# Editing a minibinder against Liberibacter lysozyme

The starting binder covered a greasy surface near the N-terminus of Liberibacter lysozyme, a helix rich in isoleucine, with valine, phenylalanine and methionine alongside. The binder had 68 residues arranged in four helices. All structures and outcomes here came from computation, so they are plausible predictions that no experiment has checked.

Target sequence: MCIINRIISFVKRMIGMNGDDKHNKIPVPNALIKMLKEFEGLRLTAYRDIGGGAWTIGYGHTGSDVTEGMTITEKEAEDFLLKDASKSLNLLLESSPALKSTSENRLVAVADFVFNLGIGNYNKSTFKQRVDAQDWEKAAEECKKWTKAGGKVLPGLVKRRDAEVKLLLES

Starting binder sequence: DEFDERFIDNLAAILASAGGRYDSMFRKVEASDLLSPAQKRVVEVALEYMEALDLGDPDADRYLDYYR

Here is the predicted structure of the unmutated complex.
Amino acid sequence: MCIINRIISFVKRMIGMNGDDKHNKIPVPNALIKMLKEFEGLRLTAYRDIGGGAWTIGYGHTGSDVTEGMTITEKEAEDFLLKDASKSLNLLLESSPALKSTSENRLVAVADFVFNLGIGNYNKSTFKQRVDAQDWEKAAEECKKWTKAGGKVLPGLVKRRDAEVKLLLES
Amino acid sequence: DEFDERFIDNLAAILASAGGRYDSMFRKVEASDLLSPAQKRVVEVALEYMEALDLGDPDADRYLDYYR
């Protein structure tokens, strides 16, 4: 695909163009929202990790709209979550179109991975290659590898990958 | 709403004039009088993200934080 066409297509997604005619997008599954709430946790005051990083609030919401000292209500956190999950899901389905026709469990697992680790990491991963090939056993093997932050295996990431792997293999 | 089909048409014309290099695309977008400041910010985020992906930057997703 021409680089210009890729950029235009991405900008259209960023600004929500074609929203009314975009009913061919998969709705955000309730199972995804529940999983995101469980793993992201709820923070009503903005925070960020030691050593910098993005200011985060709600259920893992980040962006230039999040600043030090910011507070939100639980309703606002849920509104952010739904919006963020929808954007992340749309990016995922553009990157891996075969997920439009896969089981809900597999869609939720891959979407949780993307929400947690980012579309860029997904796009570069062998995990994506296995997902695109619909080789779910090998996809689960690759998913399990994504357990490190700052060079250390984090128990929270291990637990999250294990939950995703269970969904990938349950079909 | 300034994020409409006219915005997309103007962007397409600007990018076509740049010849497909990111440095040229950044310069043409920044210099354009066809885009508002808000429109330029959106395009610059998209260009930064796409360039980071093409270079294999493991932190490319940070350019999407505004729109996550």

Each mutant was made from the best design so far, called the reference, and compared with it. Edited residues always belong to the binder.

1. The first edit was phenylalanine 3 to histidine, at a first-helix position that rested against target Ile15. It was predicted to diminish binding. The mutant could not be placed reliably on the target, perhaps because the smaller, more polar ring made a poorer partner for isoleucine.

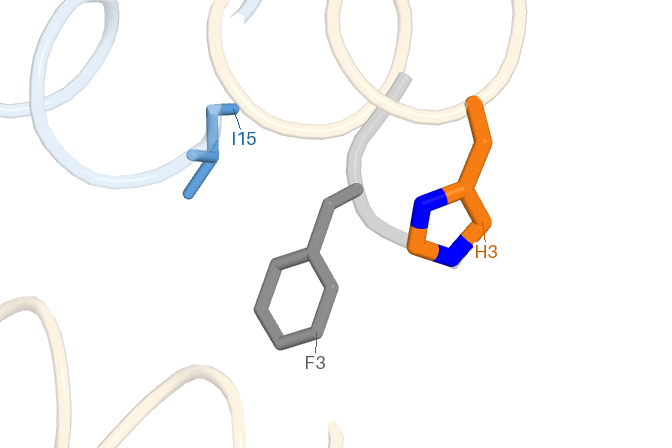
Phenylalanine 3 to histidine beside target Ile15, with the old side chain gray, the new one orange and the target's residues blue. In every panel, a dashed line is a polar contact in that particular model; some don't hold up in repeat predictions, and the text doesn't count them.

2. This mutant combined aspartate 65 to glutamate, tyrosine 67 to phenylalanine and arginine 68 to glutamine. Asp65 had no lasting contact, Tyr67 lay against target Met14, and Arg68 grazed target Ile119. Together the edits were expected to reduce affinity. No dependable bound structure emerged to show which was responsible.

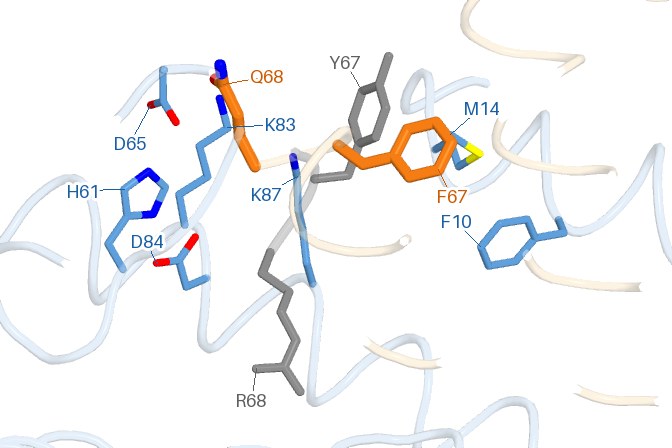
Tyrosine 67 to phenylalanine and arginine 68 to glutamine, shown with target residues including Phe10 and Met14.

3. Aspartate 65 to alanine trimmed a fourth-helix residue with no consistent partner on the target. Predicted binding was essentially unchanged, and the reference stayed. Ala65 found no partner either, although the binder shifted and its Glu5 left target Met17. The acid at position 65 probably contributed little.

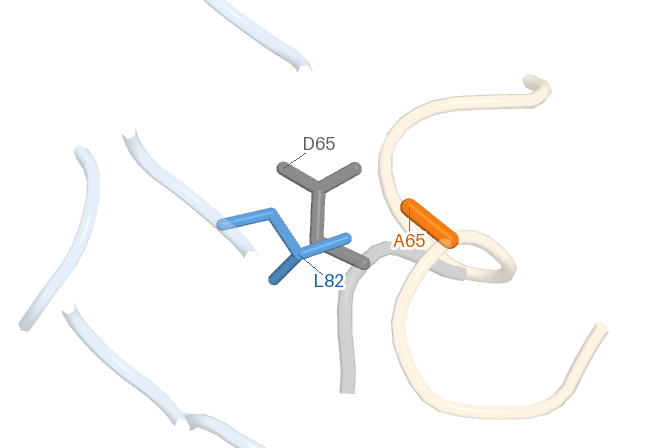
Aspartate 65 to alanine, shown with target Leu82.

4. Phenylalanine 3 to glutamate and phenylalanine 7 to glutamate came with aspartate 61 to glutamate. Both rings had touched target Ile15, and Phe7 also met target Val11, while Asp61 had no steady contact. The combination was predicted to diminish binding. Its placement was uncertain, plausibly because burying charges against hydrocarbon means stripping away their water for little return.

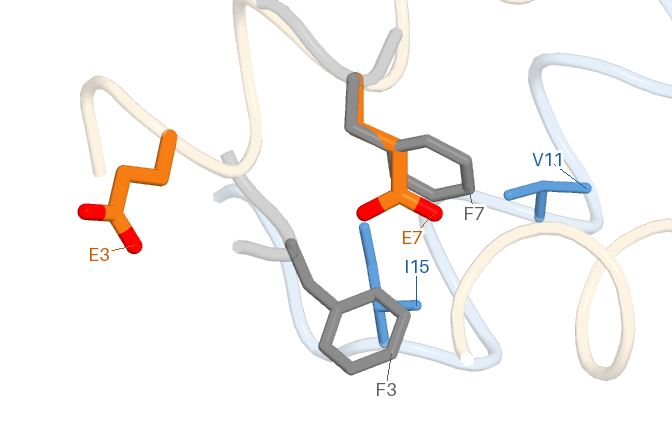
Phenylalanine 7 to glutamate and phenylalanine 3 to glutamate, with target Val11 and Ile15.

5. The first helix received phenylalanine 3 to leucine, glutamate 5 to tyrosine and leucine 15 to tryptophan. On the target, Phe3 had met Ile15, Glu5 had met Met17, and Leu15 had met Ile4 and Ile7. Reduced affinity was expected. No clear binding arrangement appeared. Tryptophan may have crowded the two isoleucines, but its effect was not isolated.

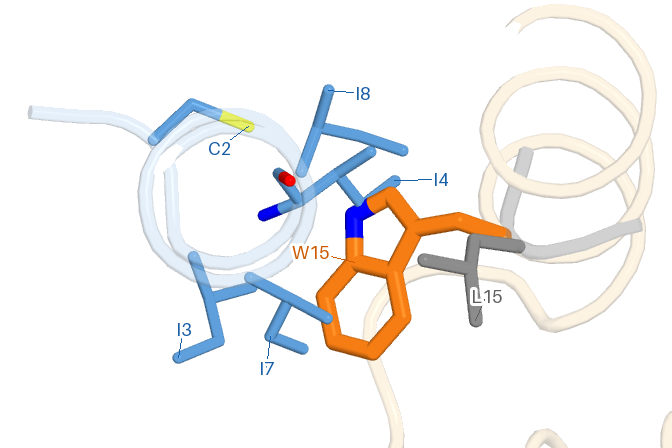
Leucine 15 to tryptophan, with target residues including Ile4, Ile7 and Ile8.

6. Isoleucine 8 to arginine was paired with valine 42 to phenylalanine. Ile8 had leaned on target Lys12 and Met17, and Val42, in the third helix, on target Met14. The pair was predicted to diminish binding. The new contacts could not be trusted, but either a positive charge beside lysine or extra bulk at position 42 could have been to blame.

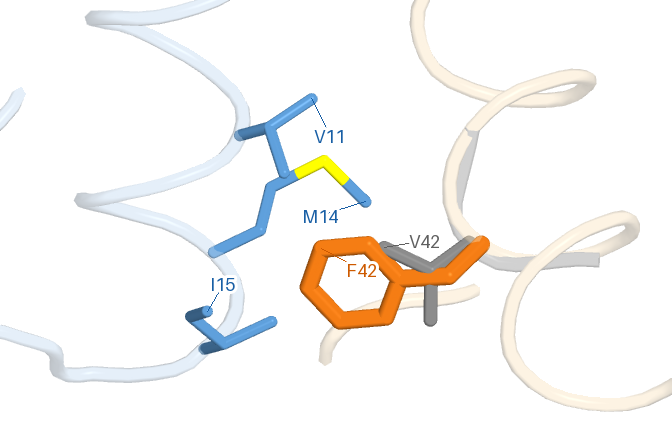
Valine 42 to phenylalanine, with target Val11, Met14 and Ile15.

7. Phenylalanine 7 to asparagine replaced the ring lying across target Val11 and Ile15. This edit was expected to reduce affinity. The mutant took up no convincing position, suggesting that a short, polar amide could not replace the ring's broad hydrophobic face.

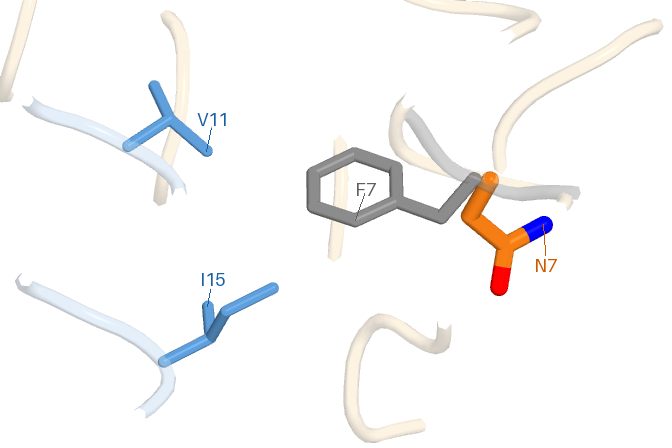
Phenylalanine 7 to asparagine, with target Val11 and Ile15.

8. Next came alanine 16 to isoleucine, proline 58 to glutamate and arginine 68 to asparagine. Ala16 had brushed target Ile4 and Arg68 target Ile119, while Pro58 sat in a loop without a regular partner. The prediction was diminished binding. With no reliable structure of the complex, contacts offered no explanation.

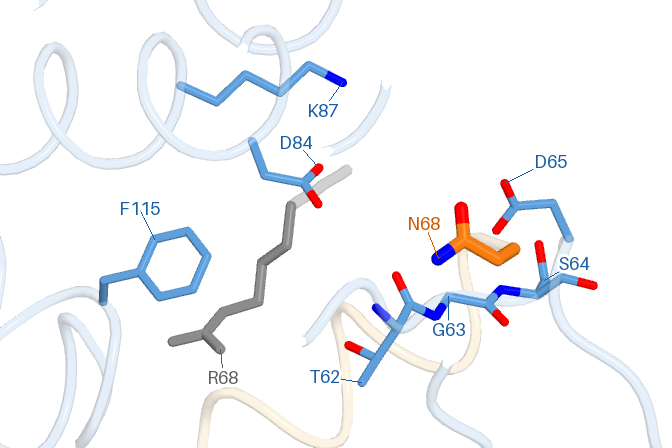
Arginine 68 to asparagine, shown with target residues including Asp84, Lys87 and Phe115.

9. The binder's N-terminus received glutamate 2 to serine, phenylalanine 3 to tyrosine and aspartate 4 to tyrosine. Glu2 had no lasting contact, Phe3 lay on target Ile15, and Asp4 skimmed target Met17. These edits were predicted to boost binding, and the mutant became the reference. The binder shifted, and its Ser2 met target Ser101 and hydrogen-bonded to the backbone of target Lys100. Tyr3 covered target Pro27, Val28, Pro29 and Glu104. Tyr4 reached target Ile26, Pro27, Leu93, Lys100 and Leu107, with a hydrogen bond to the Pro27 backbone. Binder Arg6 formed a salt bridge with target Glu104, binder Phe7 added target Pro27, and binder Glu5 moved from target Met17 to Ser101. Engaging this second patch probably explained the gain, since tyrosine can both cover nonpolar surface and bond to exposed backbone, though no single edit could be credited.

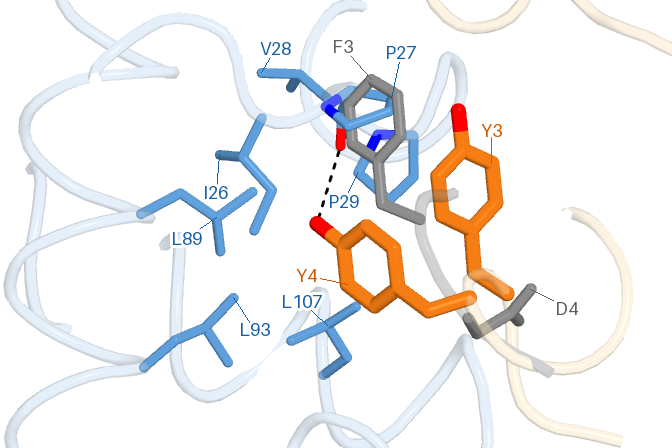
Aspartate 4 to tyrosine and phenylalanine 3 to tyrosine, with target residues including Ile26, Pro27, Pro29 and Leu107.

10. Aspartate 54 to glutamate accompanied tyrosine 67 to phenylalanine. Asp54 had formed a salt bridge with target Arg6, and Tyr67 had touched target Met14 and Lys25. Enhanced affinity was expected, and both edits were kept. Glu54 lost the bridge, while Phe67 settled against target Phe10 and Met14. Binder Tyr4 gained target Met17, but binder Ile8 left target Ile15, and binder Val42 and Val45 left target Met14. A ring without a hydroxyl may have suited this greasy spot, although the same edit appeared in mutant 2 and was never tested alone.

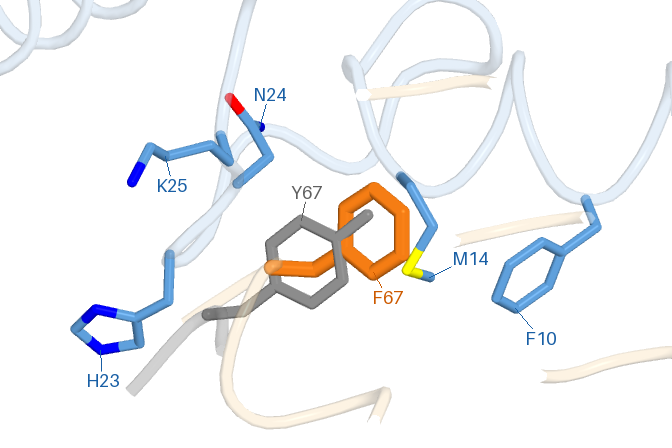
Tyrosine 67 to phenylalanine, with target residues including Phe10, Met14 and Lys25.

11. Glutamine 39 to alanine shortened a third-helix side chain resting on target Pro27. The edit was predicted to boost binding and was carried forward. Ala39 still touched the proline. Binder Tyr3 gained target Ile26 and Leu107 and took over the Pro27 backbone hydrogen bond from Tyr4, which left that proline, while binder Ser2 lost its hydrogen bond. The small methyl group may have let the target loop fit more comfortably.

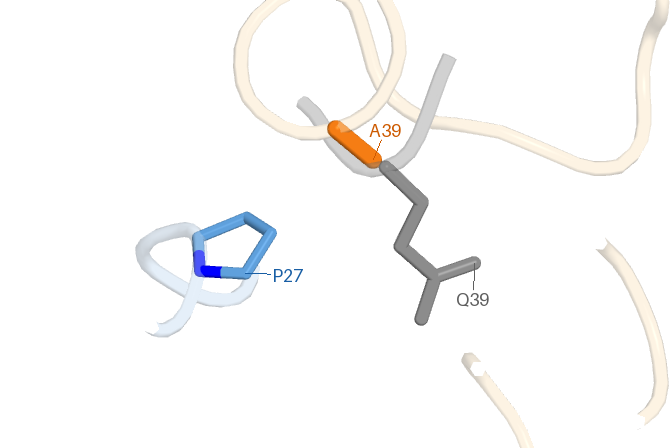
Glutamine 39 to alanine, with target Pro27.

12. Aspartate 1 to proline altered the binder's first residue, which had only glanced off target Ser103. It was expected to enhance affinity, so this mutant became the reference. Pro1 made no persistent contact, leaving the gain unexplained by the interface.

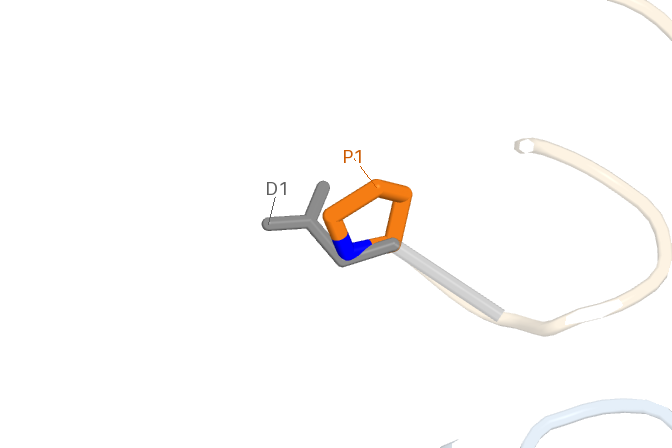
Aspartate 1 to proline, with no target residue near enough to draw.

13. This mutant joined leucine 11 to valine, tyrosine 22 to methionine and methionine 50 to tryptophan. On the target, Leu11 had touched Val11, Tyr22 had touched Ile3, and Met50 had spanned Arg6, Ile7 and Phe10. Expected affinity stayed about level, and the edits were not kept. Binder Val11 lost its contact and Met22 only grazed target Ile3 and Ile7, whereas Trp50 kept methionine's partners and added target Ile3. With other contacts also rearranging, gains and losses may have cancelled.

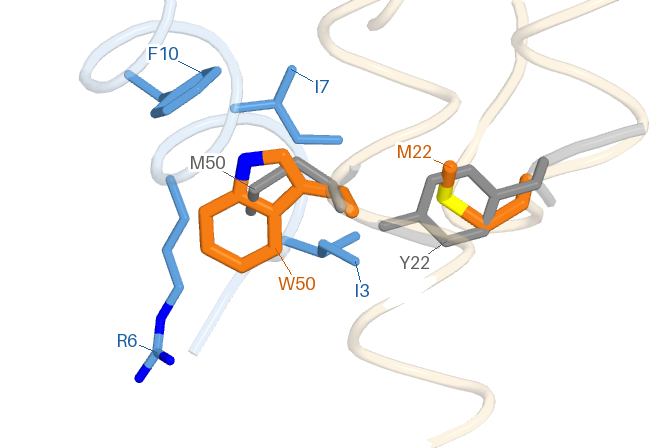
Methionine 50 to tryptophan and tyrosine 22 to methionine, with target Ile3, Arg6, Ile7 and Phe10.

14. Isoleucine 8 to aspartate came with methionine 50 to arginine. Ile8 had contacted target Lys12, Ile15 and Met17, and Met50 had contacted target Arg6, Ile7 and Phe10. The pair was predicted to diminish binding sharply. No trustworthy complex resulted. Both edits put charge into largely nonpolar packing, a likely cause, and Arg50 may also have repelled target Arg6.

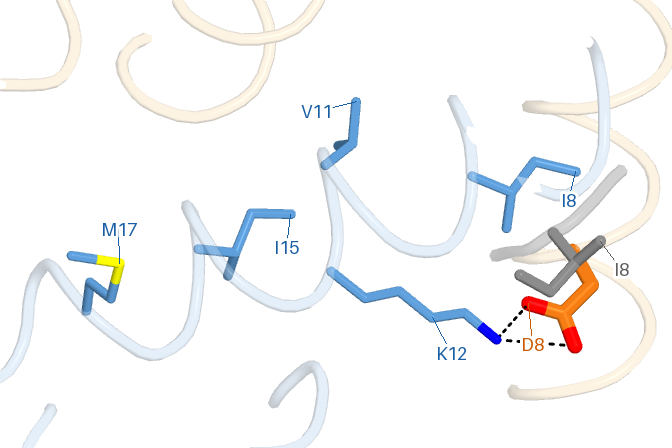
Isoleucine 8 to aspartate, with target residues including Lys12, Ile15 and Met17.

15. Tyrosine 22 to phenylalanine, valine 42 to phenylalanine and glutamate 44 to alanine came together. Tyr22 had met target Ile3 and Val42 target Pro27, while Glu44 had no stable partner. A large reduction in affinity was expected. Yet Phe22 added target Ile7, and Phe42 spread across target Val11, Met14, Ile15, Lys25 and Pro27, with Ala44 still unengaged. Among other shifts, binder Tyr3, Tyr4 and Phe67 lost packing against target Pro27, Met17 and Lys25, respectively, hinting that added bulk disturbed the fit.

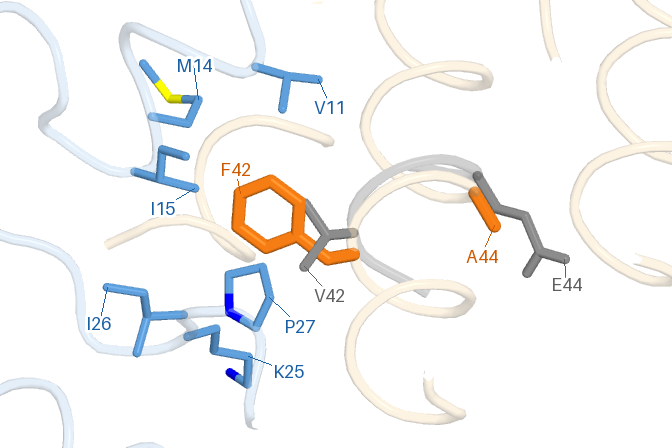
Valine 42 to phenylalanine and glutamate 44 to alanine, with target residues including Met14, Lys25 and Pro27.

16. Valine 42 to phenylalanine was then made alone, replacing the side chain against target Pro27. It was predicted to diminish binding greatly. The ring reached target Val11, Ile15, Lys25, Ile26 and Pro27, while binder Phe67 again lost target Lys25. This edit could therefore account for the previous loss. The ring probably acted as a wedge between the target's helix and loop, touching more residues but fitting less well.

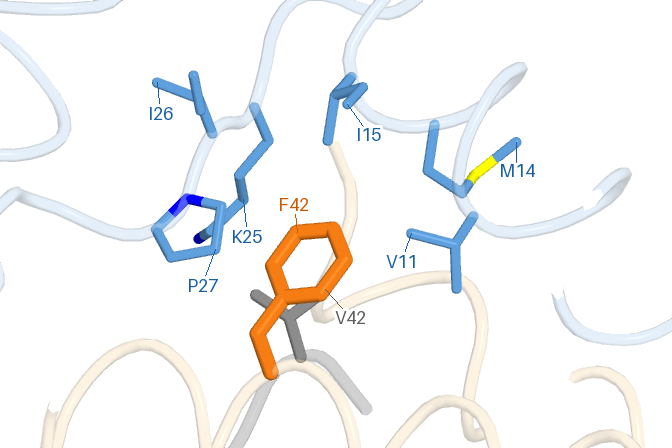
Valine 42 to phenylalanine, with target residues including Val11, Ile15, Ile26 and Pro27.

The best design was mutant 12, which carried the edits of mutants 9 through 12: Pro1, Ser2, Tyr3, Tyr4, Ala39, Glu54 and Phe67. It was predicted to bind far better than the starting design, and its interface was modelled with confidence.

Final binder sequence: PSYYERFIDNLAAILASAGGRYDSMFRKVEASDLLSPAAKRVVEVALEYMEALELGDPDADRYLDYFR

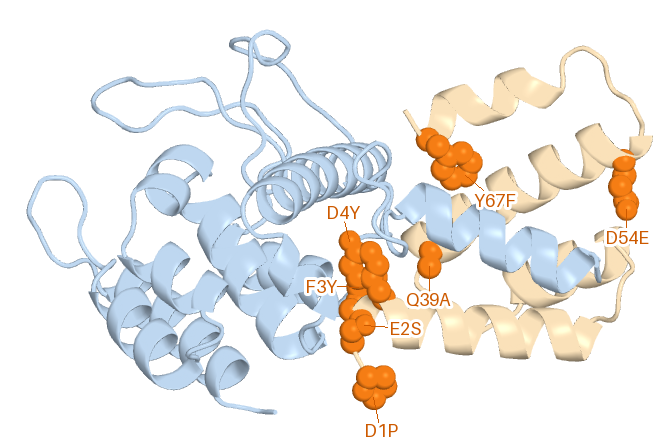
The whole final complex, with the target pale blue, the binder pale orange and side chains that differ from the start as orange spheres.

Overall, the predictions favored hydrophobic coverage of the target's N-terminal helix. Binder Phe7, Ile8, Leu11 and Leu15 lined one stretch, while Met50 and Phe67 helped enclose target Phe10. They also favored reaching the target's Ile26 to Pro29 loop and the nearby Lys100 to Leu107 segment, using serine at binder position 2 and tyrosines at 3 and 4. Beside target Pro27, small side chains fared best, with alanine at binder position 39 and valine at 42. The salt bridge to target Arg6 appeared dispensable.

The clearest things to avoid were a bulky ring at binder position 42, a small polar residue at 7 and, in the starting arrangement, histidine at 3. Charges at binder positions 3, 7, 8 and 50 were also disfavored, although those were tested only in combination.